# A Minibinder for 5-Carboxymethyl-2-Hydroxymuconate Delta-Isomerase

The target was bacterial 5-carboxymethyl-2-hydroxymuconate Delta-isomerase.

Target sequence: MPHFILHCSTDILEIHSIDTINQAVSMMAGDSGLFEIADIKVRVDSYDKYLVGHEKVPFIHVFSHIMQGRTVSQRQNLSQTIVRGLATMFPKVSNIAMNIYEFEKSTYCNTKMLEHEVF

Starting binder sequence: NHHHLSHGDEERRRELRAINLEAHGAFVEIRAGLLRRLAELREEQRRNGSEEVAEAIAEAQRYLALINRLIAKVRAMLAQ

This is the structural model for those sequences.
């Protein structure tokens, strides 16, 4: 159920394709050991029109959403691993960041949870 | 009967393989760059050792460990 949504300037995609970026982010999230591999969802949004401060310089930001219950240390290690990996893939990009939002477990629903429901 | 099996499934498998082949190539190129960087840092450490250079070596080694894990994962996917 975790989502990793990478937002970037379109010049990022001249360096590595969306498919390569998605594979890298998915594998780095899987490397954390926090998730079932089949549950990891990744995607890229790119922007032609944007500003960083008052300039049009390259940027990458990962918005992530994971289920509550991981420790601060686990979340910190996850974001550091992914940002480190992206910095390795994009060594000339200085604006790389990631944050982690948490889903509330009691309000989250997916179709697998409904498979055990009986009428 | 054999026609049920999978024009869509076969196309999907080909697409995933192409994605993984591209990712593998990119990761291998990244690793080559890291190995060159590491060789340069080690030579600098030999000539002019410092805590700053030692820290850069340790960081490059962490990146190398990560990229090696990614290469191993993508190779496992390609072997299927």
């Amino acid at each position: 159920m975790p989502h990793f949504i990478l937002h970037c300037s379109t010049d990022i995609l001249e360096i590595h394709s969306i498919d390569t970026i998605n594979q890298a982010v998915s594998m780095m999230a899987g490397d954390s050991g926090l998730f079932e591999i089949a549950d990891i969802k990744v995607r890229v949004d790119s922007y032609d029109k944007y500003l960083v401060g008052h300039e049009k310089v390259p940027f990458i930001h990962v918005f992530s959403h994971i289920m509550q219950g991981r420790t601060v240390s686990q979340r910190q290690n996850l974001s550091q691993t992914i940002v480190r990996g992206l910095a390795t893939m994009f060594p000339k990009v200085s604006n790389i960041a990631m944050n982690i939002y948490e889903f509330e477990k009691s309000t989250y629903c997916n179709t697998k949870m409904l498979e055990h429901e009986v009428f | 009967n054999h026609h049920h099996l999978s024009h869509g499934d076969e196309e999907r498998r080909r697409e995933l393989r192409a994605i993984n082949l591209e990712a593998h190539g990119a990761f291998v190129e990244i690793r080559a760059g890291l190995l060159r960087r590491l060789a340069e840092l080690r030579e600098e450490q030999r000539r002019n050792g410092s805590e700053e250079v030692a820290e850069a070596i340790a960081e490059a080694q962490r990146y190398l460990a990560l990229i090696n894990r990614l290469i191993a994962k993508v190779r496992a996917m390609l072997a299927q």

All structures and effects on binding described here were computed, and none has been tested by experiment.

## Side chains along the two binder helices

The first mutant, with phenylalanine in place of Ile19, leucine in place of Tyr63 and methionine in place of Leu66, had far lower predicted affinity than the starting binder. Ile19, on helix 1, had rested against the target's Asp19 and Gln23. On helix 2, Tyr63 had met target Arg84 and Thr88, and Leu66 had met target Met28. The mutant could not be placed reliably on the target, and no single substitution could be blamed. The starting binder remained the parent, the best design so far and the basis for the next mutant.

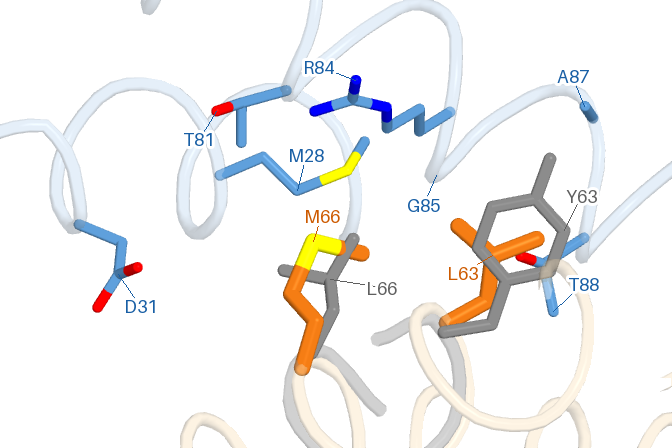
Methionine in place of Leu66 and leucine in place of Tyr63, with old side chains gray, new ones orange and target residues, including Met28, Arg84 and Thr88, blue. Each close-up shows one of several predicted models, with close polar atoms joined by dashes; some don't hold up in repeat predictions, and the text doesn't count them.

Methionine in place of Leu16 produced predicted binding equivalent to the parent's and was not kept. This helix 1 leucine had no stable contact with the target, and methionine only grazed target Gln23, as befits a peripheral position. Elsewhere, binder Arg69 lost its close packing with target Asp31 at no evident cost.

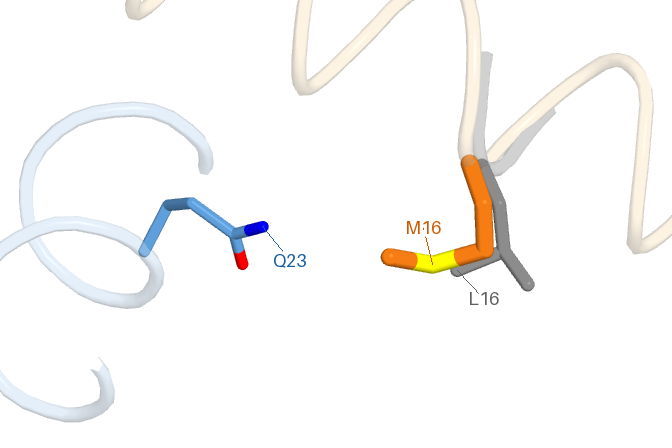
Methionine in place of Leu16, with target Gln23.

With serine in place of Leu70, the design ended up a much weaker binder in the prediction and was discarded. The leucine, on helix 2, had lain against the target's Met27 and Met28, and the mutant had no dependable bound arrangement. A small polar side chain probably left these two nonpolar residues poorly covered.

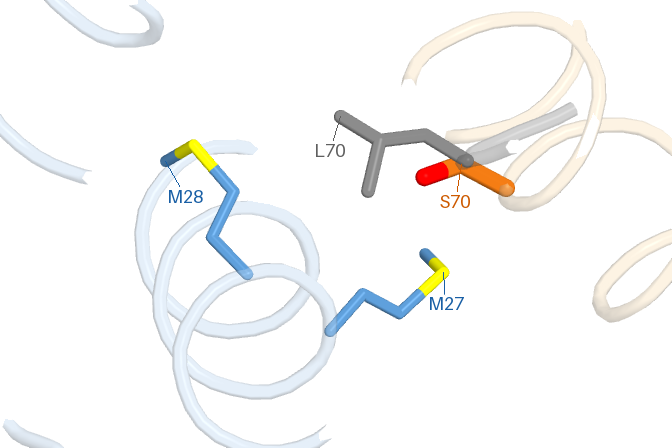
Serine in place of Leu70, with target Met27 and Met28.

Glutamine in place of Met77 was predicted to be affinity-neutral, so the parent stood. Both side chains, late in helix 2, merely brushed target Gln23 and Met27. So light a contact apparently allowed a polar amide to stand in for a nonpolar thioether.

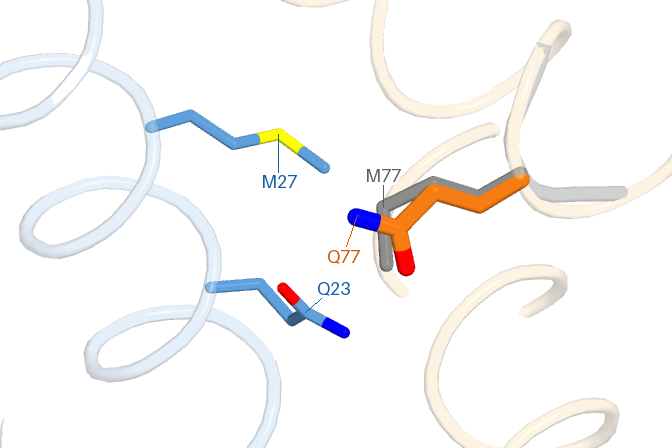
Glutamine in place of Met77, with target Gln23 and Met27.

Histidine in place of Phe27 produced far looser computed binding than the parent and was dropped. The phenyl ring had reached from helix 1 to the target's Ala24 and Met27, whereas the mutant's position on the target was uncertain. Histidine is also aromatic but is smaller and more polar, which suggested that this surface called for a hydrophobic partner.

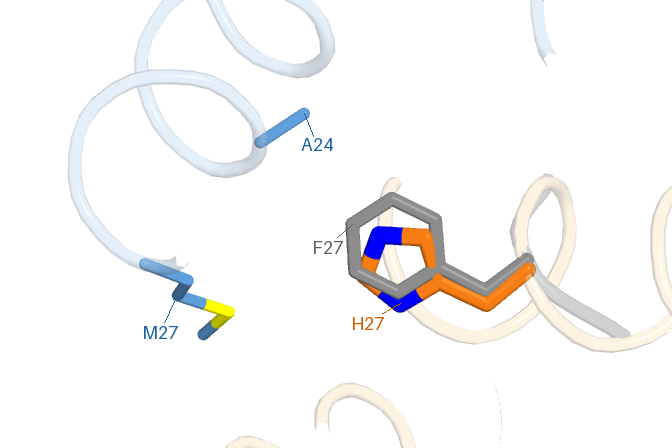
Histidine in place of Phe27, overlaid on the parent's pose, with target Ala24 and Met27.

Given lysine in place of Arg69, the design was expected to bind much like the parent, which was retained. Arginine, on helix 2, had both leaned against target Asp31 and formed a salt bridge with it. Lysine kept only the salt bridge, so the positive charge seemed to matter more than the shape of the group carrying it.

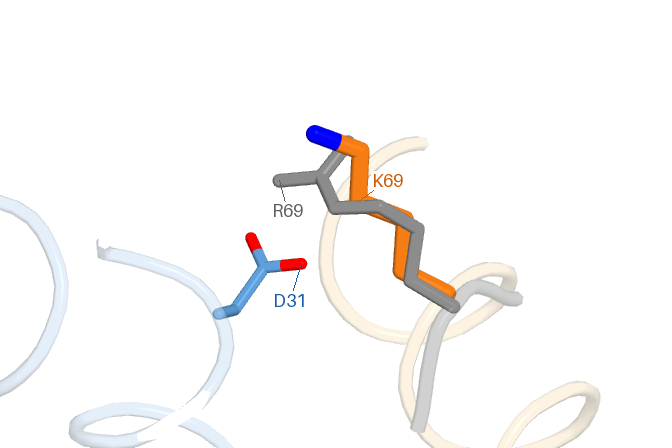
Lysine in place of Arg69, with target Asp31.

Arginine in place of Ala23, threonine in place of Tyr63 and glycine in place of Val74 together reduced predicted affinity sharply and were abandoned. Ala23 had sat against target Gln23, Tyr63 against target Arg84 and Thr88, and Val74 against target Met27. No trustworthy complex emerged. Arginine may have crowded a close approach, and glycine both removes a nonpolar side chain and tends to destabilize helices, but the three effects could not be separated.

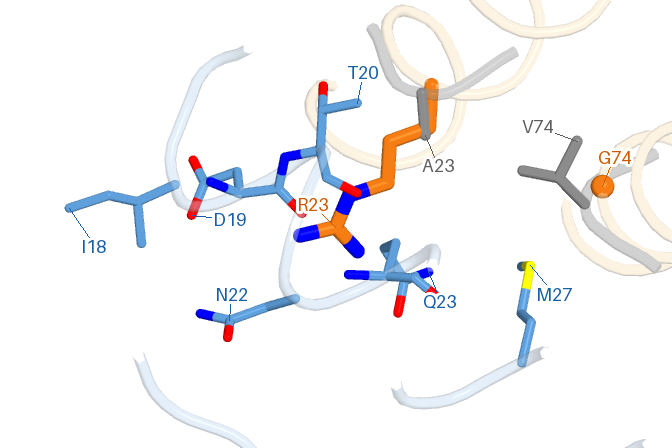
Arginine in place of Ala23 and glycine in place of Val74, overlaid on the parent's pose, with target residues including Thr20, Gln23 and Met27.

## The contact face of helix 1

Asparagine in place of Ala26 gave much looser predicted binding and was rejected. Alanine had only skimmed the target's His16 and Thr20, yet the mutant lacked a well-defined binding mode. Those faint contacts did not explain the loss, although there may have been room for little more than a methyl group.

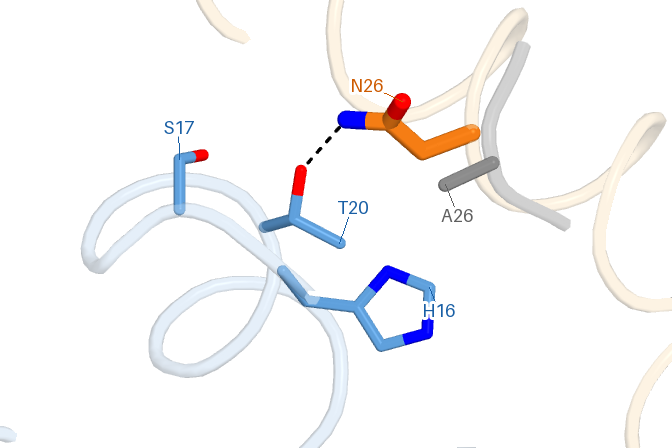
Asparagine in place of Ala26, with target His16, Ser17 and Thr20.

With valine in place of Ile30, the design came out a stronger binder in the prediction and became the new parent. Isoleucine had contacted target His16 and Met89. Valine, one carbon smaller, kept Met89 and exchanged His16, in a target loop, for Thr88, in a target helix. The shorter branched side chain may have seated better against that helix. Binder Arg69 again lost its packing with target Asp31.

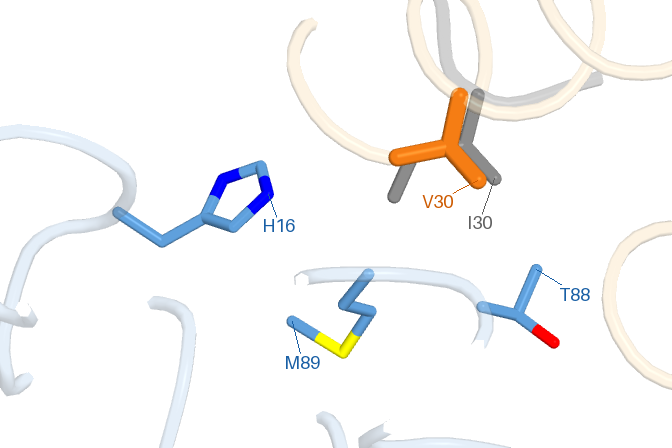
Valine in place of Ile30, with target His16, Thr88 and Met89.

Asparagine in place of Glu22 was computed to reduce affinity relative to the Val30 parent and was not adopted. Glutamate had hydrogen-bonded to target Ser17 and Thr20 while lying near the like charge of target Asp19. Asparagine kept those bonds and removed the apparent repulsion, so the contacts did not account for the result. Possibly the carboxylate was the better acceptor.

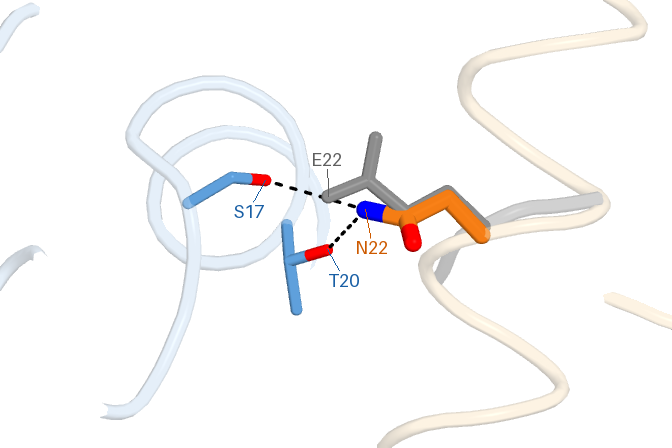
Asparagine in place of Glu22, with target Ser17 and Thr20.

Leucine in place of Ile19 produced far looser modelled binding than the parent, and isoleucine stayed. Isoleucine had spanned the target's Asp19 and Gln23, whereas leucine reached only Asp19. A new contact between binder Ile67 and target Thr88 did not compensate. Because the two side chains are isomers, the loss pointed to shape more than to hydrophobicity.

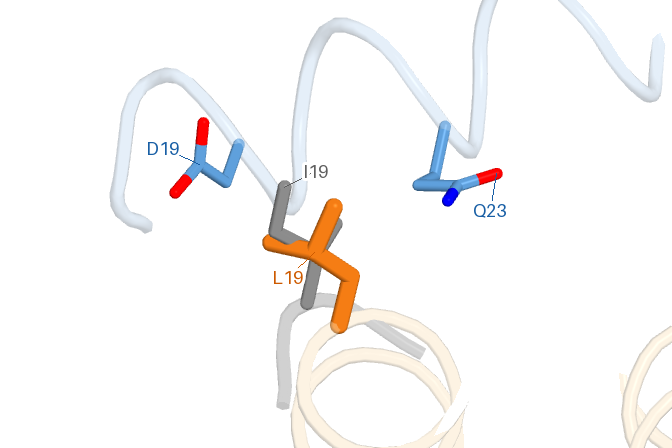
Leucine in place of Ile19, with target Asp19 and Gln23.

## Opposite the target's Met27 and Met28

Carrying isoleucine in place of Leu70, the design was predicted to bind about as well as the parent, which kept its leucine. Isoleucine held target Met27 but no longer engaged Met28, and binder Lys73 lost its packing with target Asp31. Unlike binder position 19, this site appeared to accept either isomer.

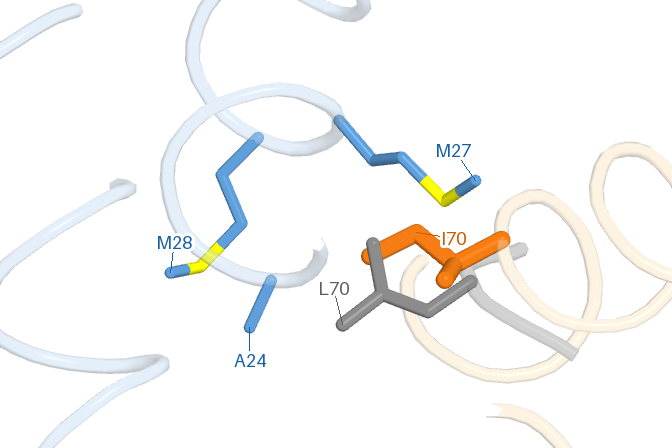
Isoleucine in place of Leu70, with target Ala24, Met27 and Met28.

Arginine in place of Leu70 was predicted to be strongly affinity-reducing and was set aside. Where leucine had covered the target's Met27 and Met28, the mutant yielded no credible placement. Burying a long, charged side chain against methionines would be costly, and together with the serine result this implied a need for nonpolar character.

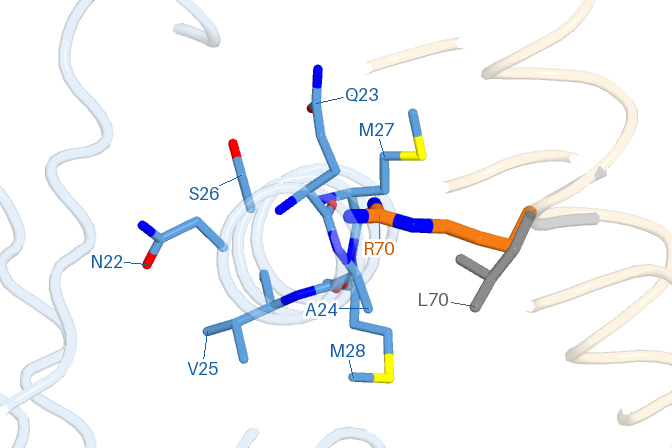
Arginine in place of Leu70, overlaid on the parent's pose, with target residues including Ala24, Met27 and Met28.

## Around the target's Arg84 and Thr88

Glutamate in place of Tyr63 produced far tighter predicted binding, and this mutant, still carrying Val30, became the parent. Tyrosine had lain across target Arg84 and Thr88, while glutamate touched only Thr88. Its helix 2 neighbors gained contacts, Arg62 with target Arg84 and Leu66 with target Thr81, so removing the bulky ring may have let the helix settle closer. A negative charge near Arg84 might also have helped, although Glu63 formed no salt bridge in the model.

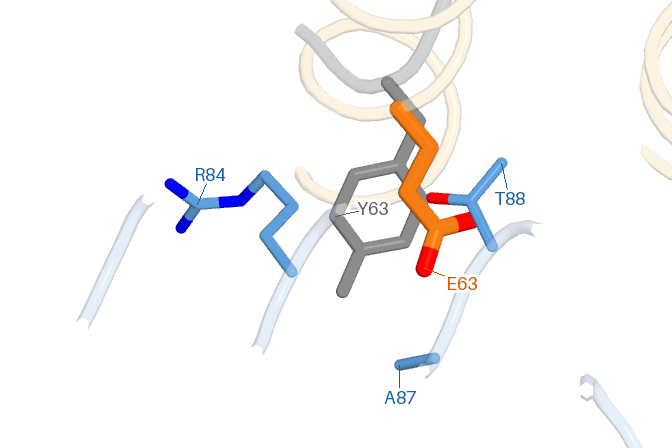
Glutamate in place of Tyr63, with target Arg84, Ala87 and Thr88.

With asparagine in place of His2, arginine in place of Glu15 and glutamine in place of Glu63, the design ended up a stronger predicted binder, and all three passed into the parent. Binder positions 2, in a loop, and 15, on helix 1, had no persistent target contact before or after. Glutamine kept the contact with target Thr88 and added one with Arg84. That made it a plausible contributor, but its effect was not isolated, and the other substitutions could have acted indirectly.

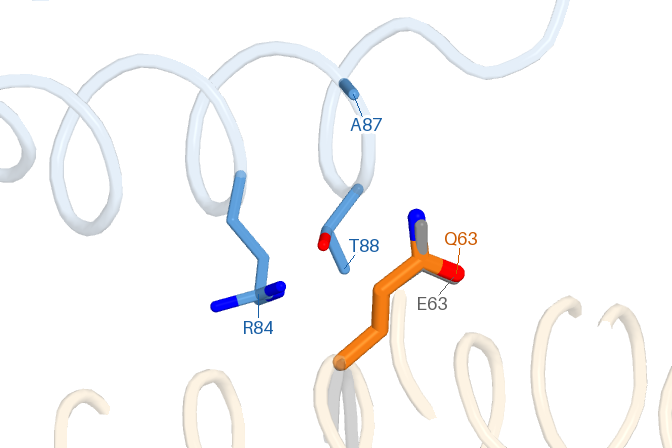
Glutamine in place of Glu63, with target Arg84, Ala87 and Thr88.

Isoleucine in place of Gln63 lowered the computed affinity greatly, so glutamine was retained. Isoleucine still met target Thr88 but lost Arg84, as did the packing of binder Arg62 and Leu66. Binder Phe27 also traded target Met89 for Met27. The site seemed to prefer a slender, flexible side chain with a polar tip to either a branched hydrocarbon or a large ring.

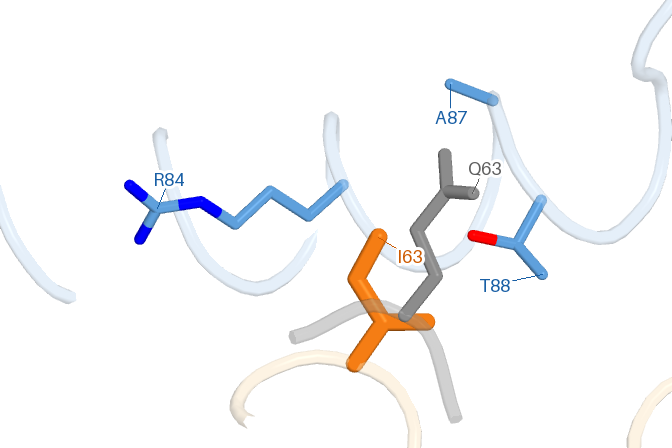
Isoleucine in place of Gln63, with target Arg84, Ala87 and Thr88.

## The nonpolar surface around the target's Ala24

Arginine in place of Leu16, leucine in place of Ala23 and isoleucine in place of Val30 gave looser predicted binding than the parent and were not carried forward. Arg16, like the leucine before it, made no lasting contact. Leu23 pressed against target Thr20, Gln23 and Ala24, where alanine had lightly touched the first two, and Ile30 kept valine's contacts with target Thr88 and Met89. Binder Glu22 was no longer near target Asp19, and binder Leu66 lost target Met28 and Gly85. The larger side chains may have propped the surfaces apart, though their separate shares were unknown.

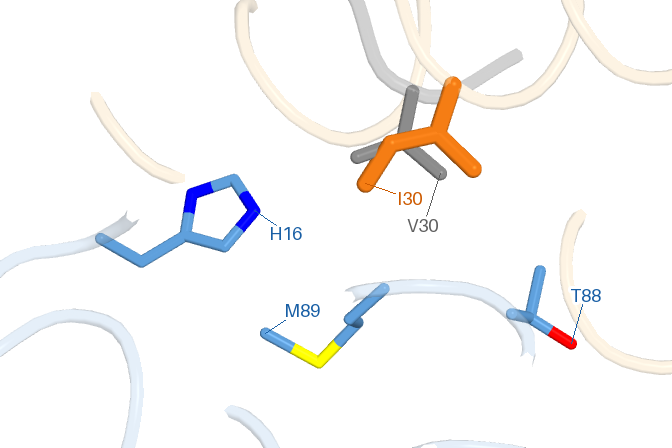
Isoleucine in place of Val30, with target His16, Thr88 and Met89.

With tyrosine in place of Leu70, the design was modelled as a weaker binder, and the parent was unchanged. Leucine in this parent contacted target Met28, while tyrosine reached Met27, Met28 and Asp31. Binder Ala23, Phe27 and Arg69 also gained packing with target Gln23, Met27 and Asp31, respectively. However, binder Gln63 lost target Arg84, and binder Leu66 lost target Met28 and Thr81. The ring appeared to win its contacts at the expense of more valuable ones along helix 2.

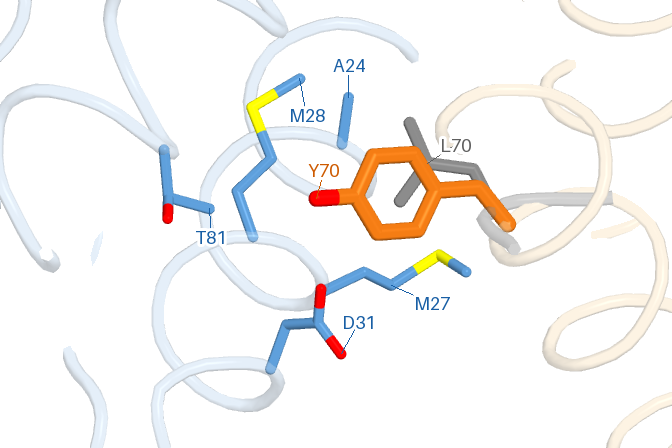
Tyrosine in place of Leu70, with target residues including Met27, Met28 and Asp31.

## The interface as a whole

The best design carried asparagine in place of His2, arginine in place of Glu15, valine in place of Ile30 and glutamine in place of Tyr63. It was predicted to bind far more strongly than the starting binder, through a confidently modelled interface.

Final binder sequence: NNHHLSHGDEERRRRLRAINLEAHGAFVEVRAGLLRRLAELREEQRRNGSEEVAEAIAEAQRQLALINRLIAKVRAMLAQ

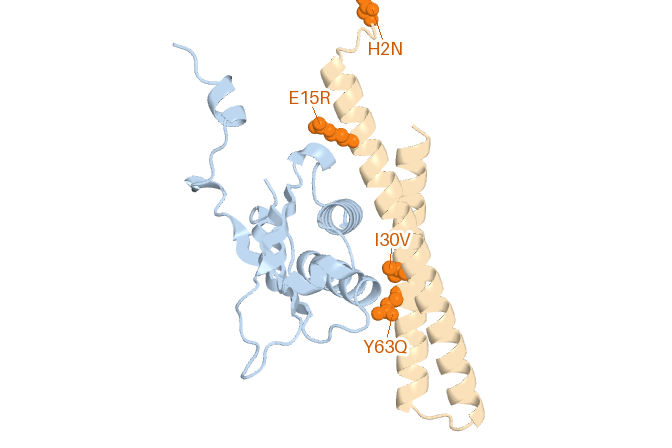
The whole final complex, with the target pale blue, the binder pale orange and the side chains that differ from the start as orange spheres.

The predictions favored a nonpolar center with closely fitted side chains. On binder helix 1, Phe27 met target Ala24 and Met89, and Val30, preferred to isoleucine, met target Thr88 and Met89. On helix 2, Leu66 joined target Met28 to Thr81, Arg84 and Gly85, while Leu70 and Val74 covered target Met28 and Met27, respectively. Position 70 was best served by a medium aliphatic residue, either leucine or isoleucine.

Around that center, they favored isoleucine at binder position 19, against target Asp19 and Gln23, and glutamate at 22, hydrogen-bonded to target Ser17 and Thr20. Glutamine or glutamate suited position 63, beside target Arg84 and Thr88, and arginine or lysine suited 69, opposite target Asp31. Binder Asn20 hydrogen-bonded to target Gln23, and binder Glu59 and Lys73 formed salt bridges with target Arg84 and Asp31, respectively, though these three were never varied.

The predictions disfavored histidine at binder position 27, serine, arginine or tyrosine at 70, leucine at 19, asparagine at 22, and isoleucine or tyrosine at 63. They also argued for keeping alanine at 26 and, less certainly, at 23, which was only changed alongside other positions. Added bulk was best avoided wherever it gained local contacts but drew Leu66 and its helix 2 neighbors away from the target.